A phenylalanine on one of the target's helices offers an aromatic surface in the middle of this site, with acidic and basic side chains lying to either side. The target is 4-carboxymuconolactone decarboxylase, and the binder is a helical miniprotein of 94 residues. Every structure and every verdict on binding here comes from computation, with nothing measured.

The target sequence: MTESSTGWTGGQNAFGDFAPGMVHYTDRVLFDEVWEREGLSKRDRSLVTVAALTALGKTDQLAFHLGYARQNGVTDDELKEALLQLAFYAGWPNGMGAMNVLKSIVDREASDRSDQ

The starting binder: DDLEEFLEELSPDEAAELRRLMRRLARDVGGRKPSPRELVREYARLVRAGKLSKKTQRLMRRYVRRKHPKYYNLIIASDVNPDLSPDELFAAMV

Structure prediction before any mutation:
């Protein structure tokens, strides 16, 4: 296992020695194994994850996972369509909250490009 | 090194501002060179405290995107959700 390709540290960063079981299952199983399984691409896994977080109203986690979905190949236009869909199935306030997070990310990145 | 290479691409005013941020983050970890993870933690703390201008935040996003891309989504999440503590920020990537 190389540190650059499989070194997920989110659980370790959050909990250190406080909750070693949670850290182990987060970093070594969820991210190092489940996210790496061939049955769904990382792109599709990101859409599933974004959908679950949207339905639960987890805007803190969405700020990271919307960006991660984009890294995994989901376009901004596709995310807008996914969040529109979710507003009808998971509740309008949840979809709107997620859309506001996406807009905040996109607006900051647009500002970064225009200042060049 | 990564910082000095990136600074060469900036205007003198931008370079001075990013250097000042990086010196502040290094002081916050005791003056030694912080790891990228430590940079993210200390950056998030300053964002939460309201201590950084939007211009400074933009320079950090550009730097991290270019030189530490593994951490870019965390920097943007910190900027988007400034009330997150560093621990909450890292937990959010789960």
């Amino acid at each position: 296992m190389t540190e650059s390709s499989t070194g997920w540290t989110g659980g370790q960063n959050a909990f250190g020695d406080f909750a070693p079981g949670m850290v182990h299952y987060t970093d070594r199983v969820l991210f190092d194994e489940v996210w790496e399984r061939e049955g769904l691409s990382k792109r599709d896994r990101s859409l599933v994850t974004v959908a679950a977080l949207t339905a639960l109203g987890k805007t803190d986690q969405l700020a990271f996972h919307l960006g991660y979905a984009r890294q995994n190949g989901v376009t901004d236009d596709e995310l807008k369509e996914a969040l529109l869909q979710l507003a009808f199935y998971a509740g309008w306030p949840n979809g709107m909250g997620a859309m506001n997070v996406l807009k905040s990310i996109v607006d900051r990145e647009a500002s970064d490009r225009s200042d060049q | 090194d990564d910082l000095e290479e990136f600074l060469e691409e900036l205007s003198p005013d931008e370079a001075a501002e990013l250097r000042r941020l990086m010196r502040r983050l290094a002081r916050d970890v005791g003056g030694r060179k912080p790891s990228p993870r430590e940079l993210v933690r200390e950056y998030a703390r300053l964002v939460r405290a309201g201590k950084l201008s939007k211009k400074t935040q933009r320079l950090m996003r550009r730097y991290v995107r270019r030189k530490h891309p593994k951490y870019y989504n965390l920097i943007i999440a910190s900027d988007v959700n400034p009330d997150l503590s560093p621990d909450e920020l890292f937990a959010a990537m789960v």

That phenylalanine is Phe64, and the binder's Asn73, Leu74 and Met93 begin against it. Binder helices 5 and 6 cover the centre of the site, helix 4 faces the target's charged C-terminal end, and helix 3 reaches target Asn13. Each round mutates the template, meaning the best binder so far, and is judged against it.

Does Y72W/D79Y leave binding unchanged? No, predicted binding drops sharply. In helix 5, binder Tyr72 hydrogen-bonds to target Glu109, and the backbone of Asp79 bonds to target Arg108. Tryptophan lacks the tyrosine hydroxyl, which may matter, but the variant cannot be placed reliably and either mutation could be responsible.

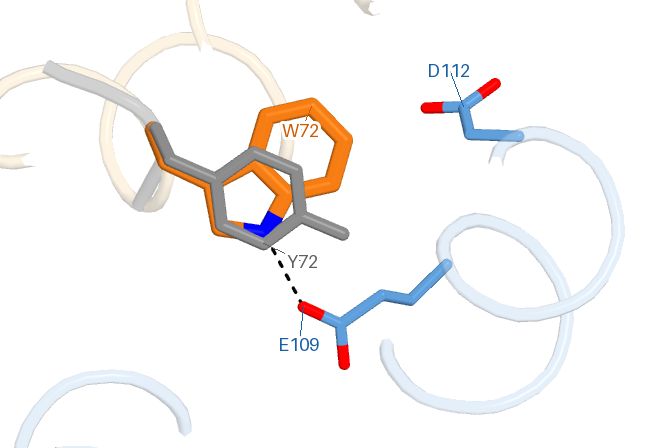
Y72W beside target Glu109 and Asp112, with the old side chain gray, the new one orange and target residues blue. Here and below, any dashes link polar atoms that lie close in one sampled model; the text follows the consensus of the predictions, so the two can differ.

Is binding preserved in R37M/A77M/D79S? No, it is predicted to be greatly reduced. Binder Arg37, in helix 3, gives up the group that hydrogen-bonds to target Asn13, while Ala77, resting on target Ala63, becomes much longer. Crowding there is plausible, though Asp79 changes too and no dependable model separates the effects.

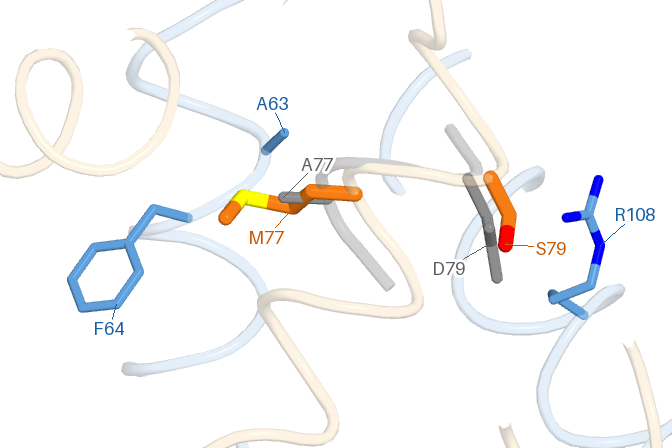
A77M and D79S with target Ala63, Phe64 and Arg108.

How does D79G/L84I compare with the template? Its predicted affinity falls short. Glycine may loosen helix 5 where the binder's backbone meets target Arg108, and isoleucine reshapes the loop residue lying on target Asp60. Both are guesses, since the variant's position is uncertain.

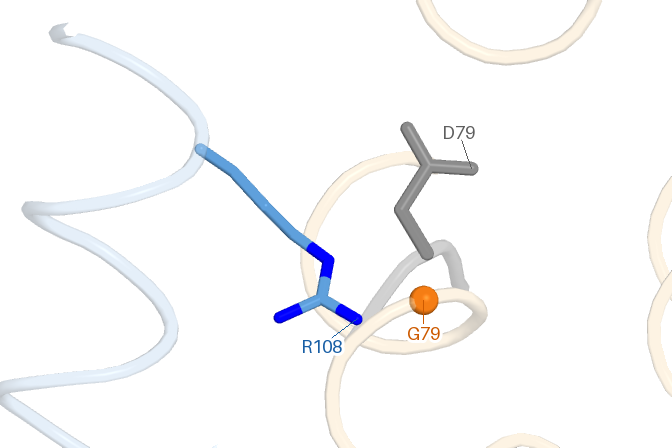
D79G next to target Arg108.

What is the effect of N81K/L84R/A92V? It is neutral, with predicted binding about the same. The binder's new loop residues, Lys81 and Arg84, both form salt bridges to target Asp60, and Lys81 hydrogen-bonds to Thr59. In helix 6, Val92 touches target Phe64 where alanine touched Gln61. Binder Val94, however, loses its backbone bond to target His65, perhaps offsetting the gains. We keep the starting template.

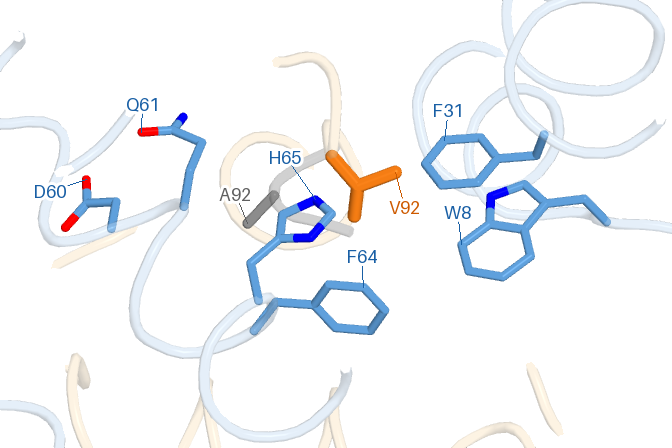
A92V among target Gln61, Phe64 and His65.

Does F90Q/M93L leave binding as it was? No, computed binding goes down. In helix 6, binder Phe90 lies against target Asn13, and Met93 reaches Trp8, Gly10 and Phe64. Losing the ring may cost packing, or branched leucine may fit awkwardly, but no trustworthy arrangement emerges to tell us.

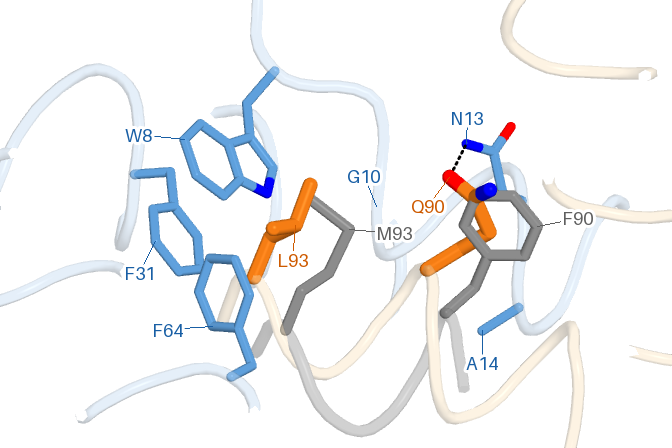
F90Q and M93L near target Trp8, Gly10, Asn13 and Phe64.

Does binding survive R62Y/D87L/V94K? It is predicted to weaken, and the docking becomes uncertain. Binder Arg62 only grazes target Asp112, as Asp87 does Asn13 and Ala14. The C-terminal Val94 is more engaged, leaning on target Thr26, so a charge at this nonpolar contact is a reasonable suspect, though an unproven one.

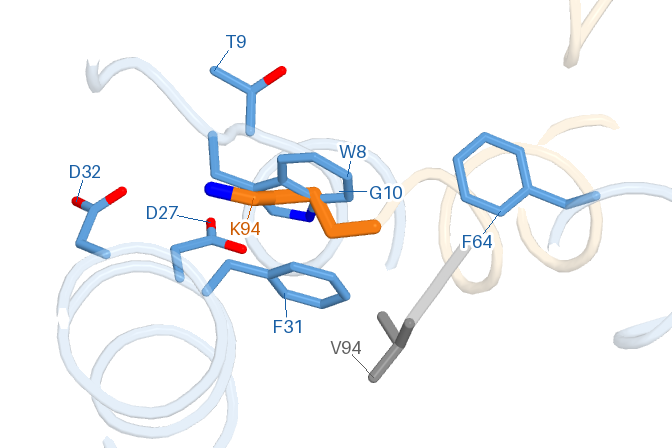
V94K, laid onto the earlier design's pose, near target Trp8, Gly10, Phe31 and Phe64.

Where does N73W/A92F stand against the template? Far below it in predicted affinity. Binder Asn73 fits against target Phe64 and Gly67 while hydrogen-bonding to Gln71, and Ala92 sits on target Gln61. Large rings at these close contacts probably hold the surfaces apart, although the model offers no firm placement to check.

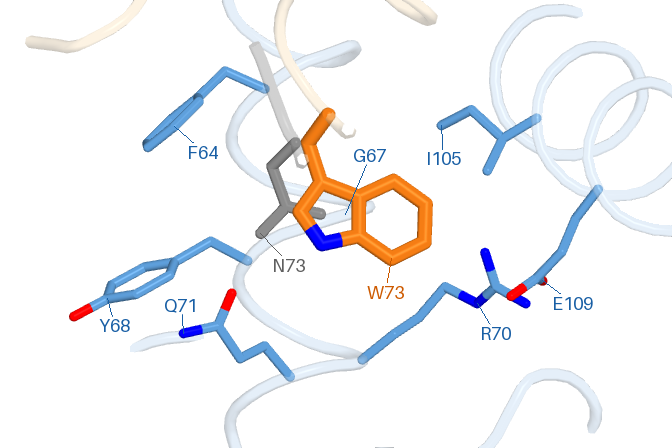
N73W facing target Phe64, Gly67 and Gln71.

How should we describe R41N/R58Y? As strongly unfavourable to predicted binding. Binder Arg41 merely brushes target Asn13, but Arg58, in helix 4, lies along target Asp112 and forms a salt bridge with Asp115. Tyrosine cannot supply that charge pairing, which may be why no convincing complex forms, though Arg41 could contribute.

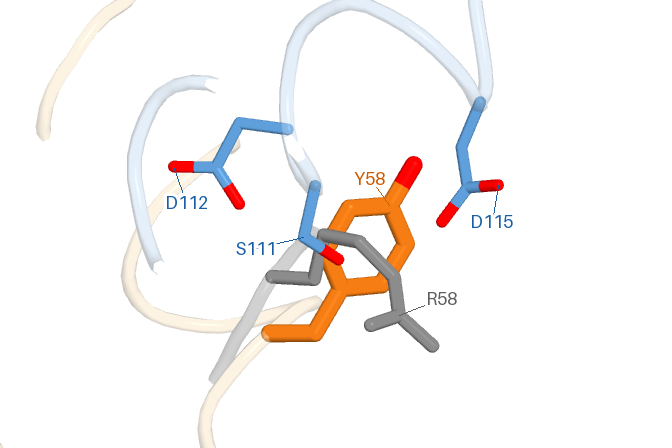
R58Y opposite target Ser111, Asp112 and Asp115.

Is binding unchanged by R65K/A77V/D87E? No, the prediction goes down, and the binder's placement is in doubt. Binder Arg65 and Asp87 hardly reach the target, and both keep their charge. That points tentatively to Ala77, where valine adds bulk against target Ala63 and is less comfortable in a helix.

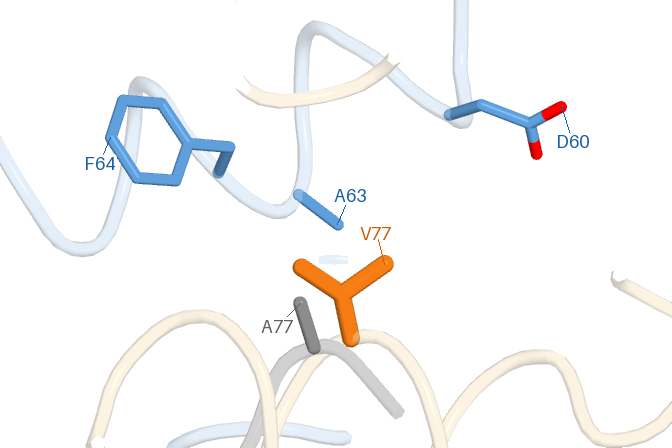
A77V beside target Asp60, Ala63 and Phe64.

Is binding preserved with R65V/I76A? No, the predicted loss is large. Binder Ile76, in helix 5, makes a hydrophobic contact with target Ile105 that alanine is probably too short to keep. Valine also removes the charge of Arg65, at the fringe of target Glu109. Without a settled structure, we cannot divide the blame.

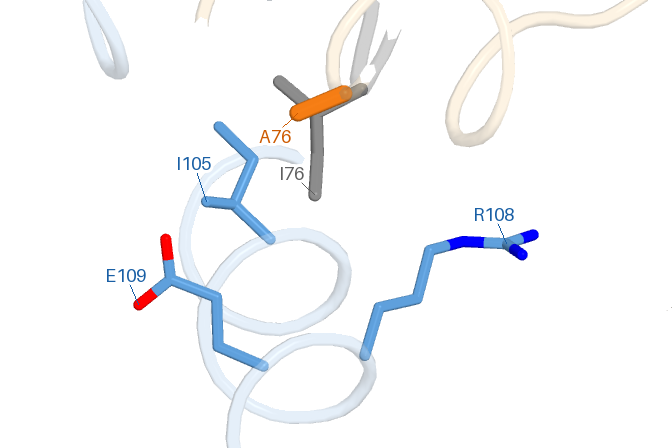
I76A with target Ile105, Arg108 and Glu109.

How does N81S/V94I compare with the template? It outperforms it in predicted affinity. Binder Ser81 hydrogen-bonds to target Asp60, which asparagine scarcely reached. Ile94 keeps the contact with target Thr26 and extends to Gly10 and Phe31, while the backbone bond to His65 passes to binder Met93. A new polar contact and fuller nonpolar packing may both help, and this becomes the template.

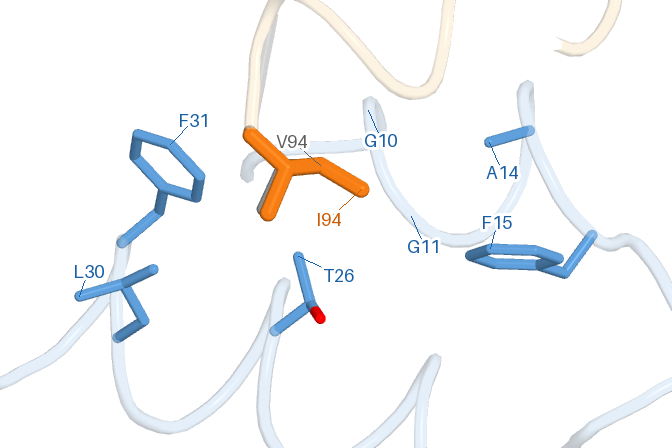
V94I among target Gly10, Thr26, Leu30 and Phe31.

What does D87S/M93A do? Its effect is favourable, with predicted binding improved. Binder position 87 stays marginal, just skimming target Ala14. Ala93 keeps methionine's contact with target Phe64 but gives up Trp8 and Gly10, and the backbone bond to His65 returns to Ile94. Binder Arg58 also packs less against target Asp115. The contacts don't readily explain the gain, though a small residue may let the binder's tail settle. Both mutations are carried forward.

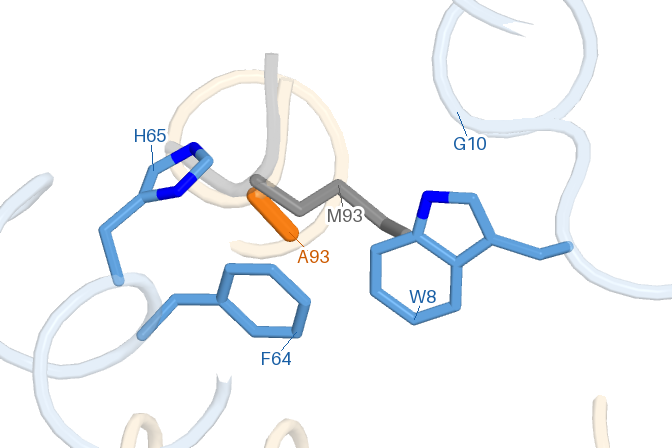
M93A near target Trp8, Gly10, Phe64 and His65.

Does R61W/V80W/A93Y leave binding intact? No, predicted binding falls steeply, with no credible complex. Binder Arg61 forms a salt bridge with target Asp112, Val80 nestles among Ala63, Ser104, Ile105 and Arg108, and Ala93 meets Phe64. These large aromatics remove a charge pair and probably overfill close-fitting positions.

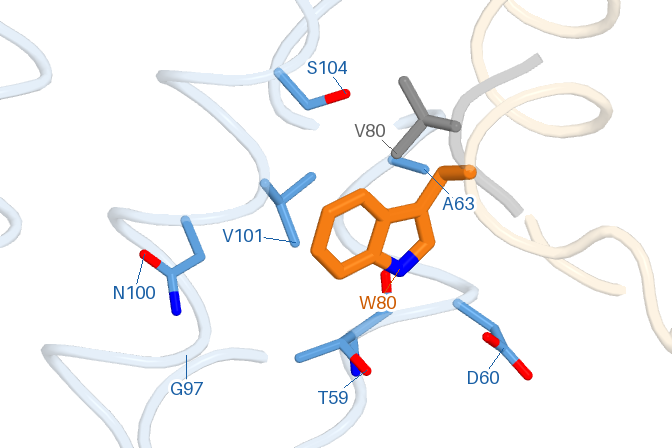
V80W among target Ala63, Val101 and Ser104.

Is binding retained in R61E/L84N? No, it is predicted to be far weaker, and the model cannot fix the binder's position. Binder Arg61 lies near target Arg108, so reversing its charge might look attractive, but glutamate would then face the acidic Asp112. That repulsion may outweigh any benefit, and replacing binder Leu84 may also cost packing on target Asp60.

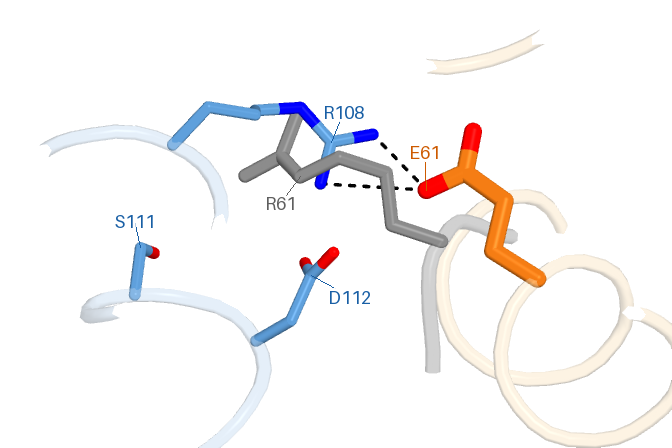
R61E beside target Arg108, Ser111 and Asp112.

How does R37E measure up to the template? It comes out ahead in predicted affinity. Binder Glu37 still touches target Asn13 but loses arginine's hydrogen bond. Nearby, binder Arg41 now bonds to the backbone of Asn13, and Arg58 regains its packing on target Asp115. Perhaps glutamate helps position Arg41, one helical turn away. This lone mutation shows that the Arg37 hydrogen bond is dispensable here, and it joins the template.

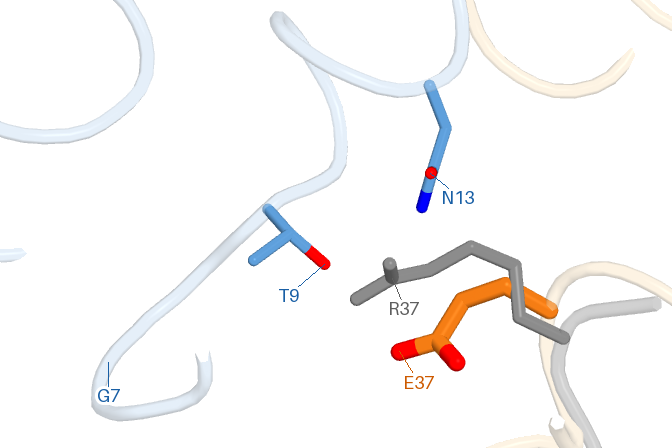
R37E near target Gly7, Thr9 and Asn13.

What is the effect of D79A/I94V? It is unfavourable, and predicted binding suffers. Binder Ala79 touches target Arg108 but loses the backbone bond, while Val94 keeps isoleucine's partners. Binder Tyr72 loses its bond to target Glu109, and helix 4 rearranges its contacts, with Arg58 trading packing on Asp112 and Asp115 for a bond to the Ser111 backbone. Every replacement of Asp79 has come in a poorer variant, suggesting that it steadies this region, though it is never changed alone.

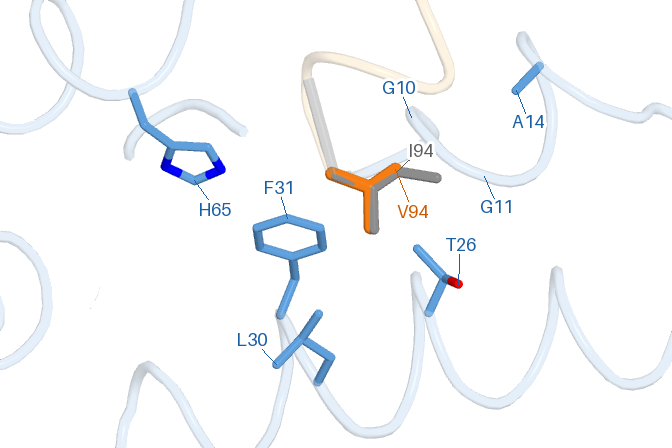
I94V with target Thr26, Phe31 and His65.

Does H68K/I76M/F90Y leave binding unchanged? No, predicted binding goes up. Binder loop position 68 makes no lasting target contact before or after, and Tyr90 lies on target Asn13 and Ala14 just as phenylalanine did. Met76 keeps target Ile105 and Arg108 and also reaches Glu109. Its long, flexible side chain is a plausible source of the gain, but the three mutations are tested, and carried forward, together.

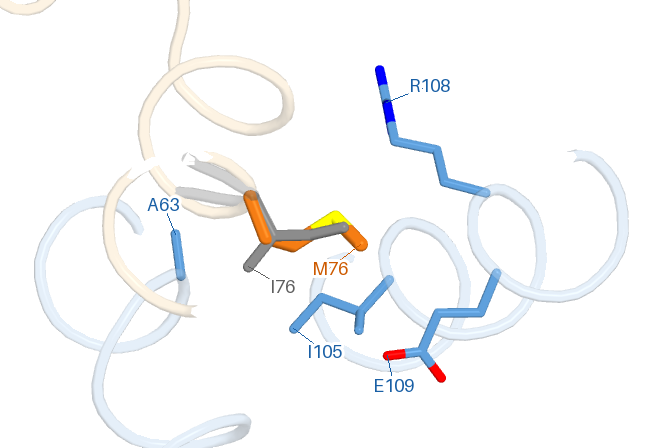
I76M against target Ile105, Arg108 and Glu109.

Is binding preserved with S81H? No, it is reduced in the prediction. Binder His81 still touches target Asp60 and adds contact with Thr59, but exchanges serine's hydrogen bond to Asp60 for one to the Thr59 backbone. Lysine, in an earlier neutral variant, also engaged Asp60, so a direct polar link to that residue seems more valuable than extra surface.

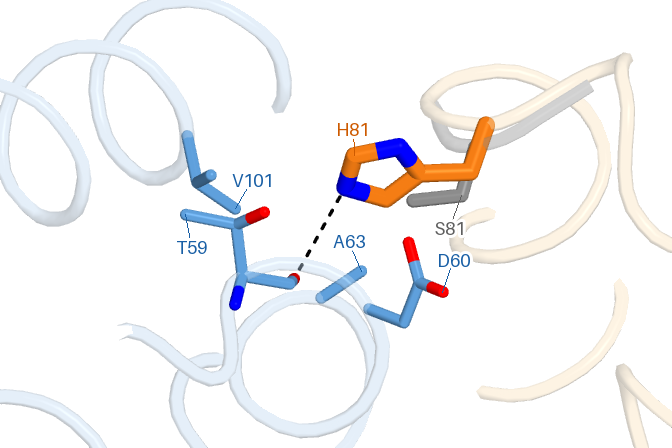
S81H beside target Thr59 and Asp60.

The best design overall is therefore the template from the H68K/I76M/F90Y round. It carries R37E/H68K/I76M/N81S/D87S/F90Y/M93A/V94I, has a confidently modelled interface, and is predicted to bind far better than the start.

Its sequence: DDLEEFLEELSPDEAAELRRLMRRLARDVGGRKPSPEELVREYARLVRAGKLSKKTQRLMRRYVRRKKPKYYNLIMASDVSPDLSPSELYAAAI

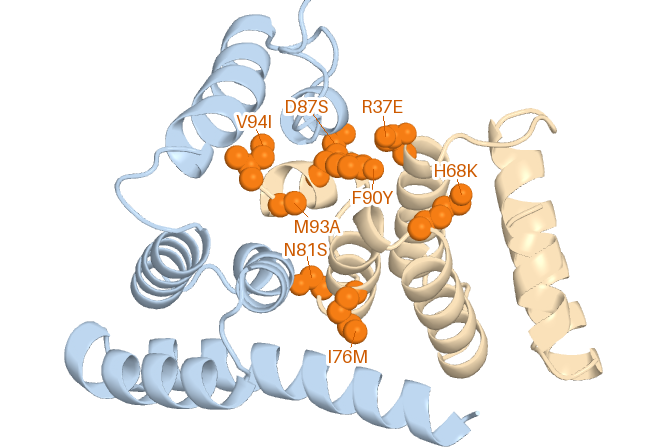
The whole final complex, with the target pale blue, the binder pale orange and the side chains that differ from the start as orange spheres.

So what does this target want from a binder? Remembering that most mutations were judged in groups, the predictions favor a close fit around target Ala63 and Phe64, made by binder Asn73, Leu74 and Val80 and by alanines at 77, 92 and 93. They favor a long nonpolar side chain at binder 76 against target Ile105, and isoleucine at 94 against Thr26 and Phe31, with the binder's tail bonding to His65 through its backbone.

Around that core, they favor binder arginines at 58 and 61 for target Asp115 and Asp112, Tyr72 for Glu109, Asp79 beside Arg108, and serine at 81 for Asp60. At target Asn13, the preferred arrangement is an aromatic ring at binder 90, with Glu37 alongside Arg41.

The predictions argue against large aromatics at binder 73, 80, 92 and 93, added bulk at 77, a shortened side chain at 76, a charged side chain at 94, and loss of the positive charges at 58 and 61.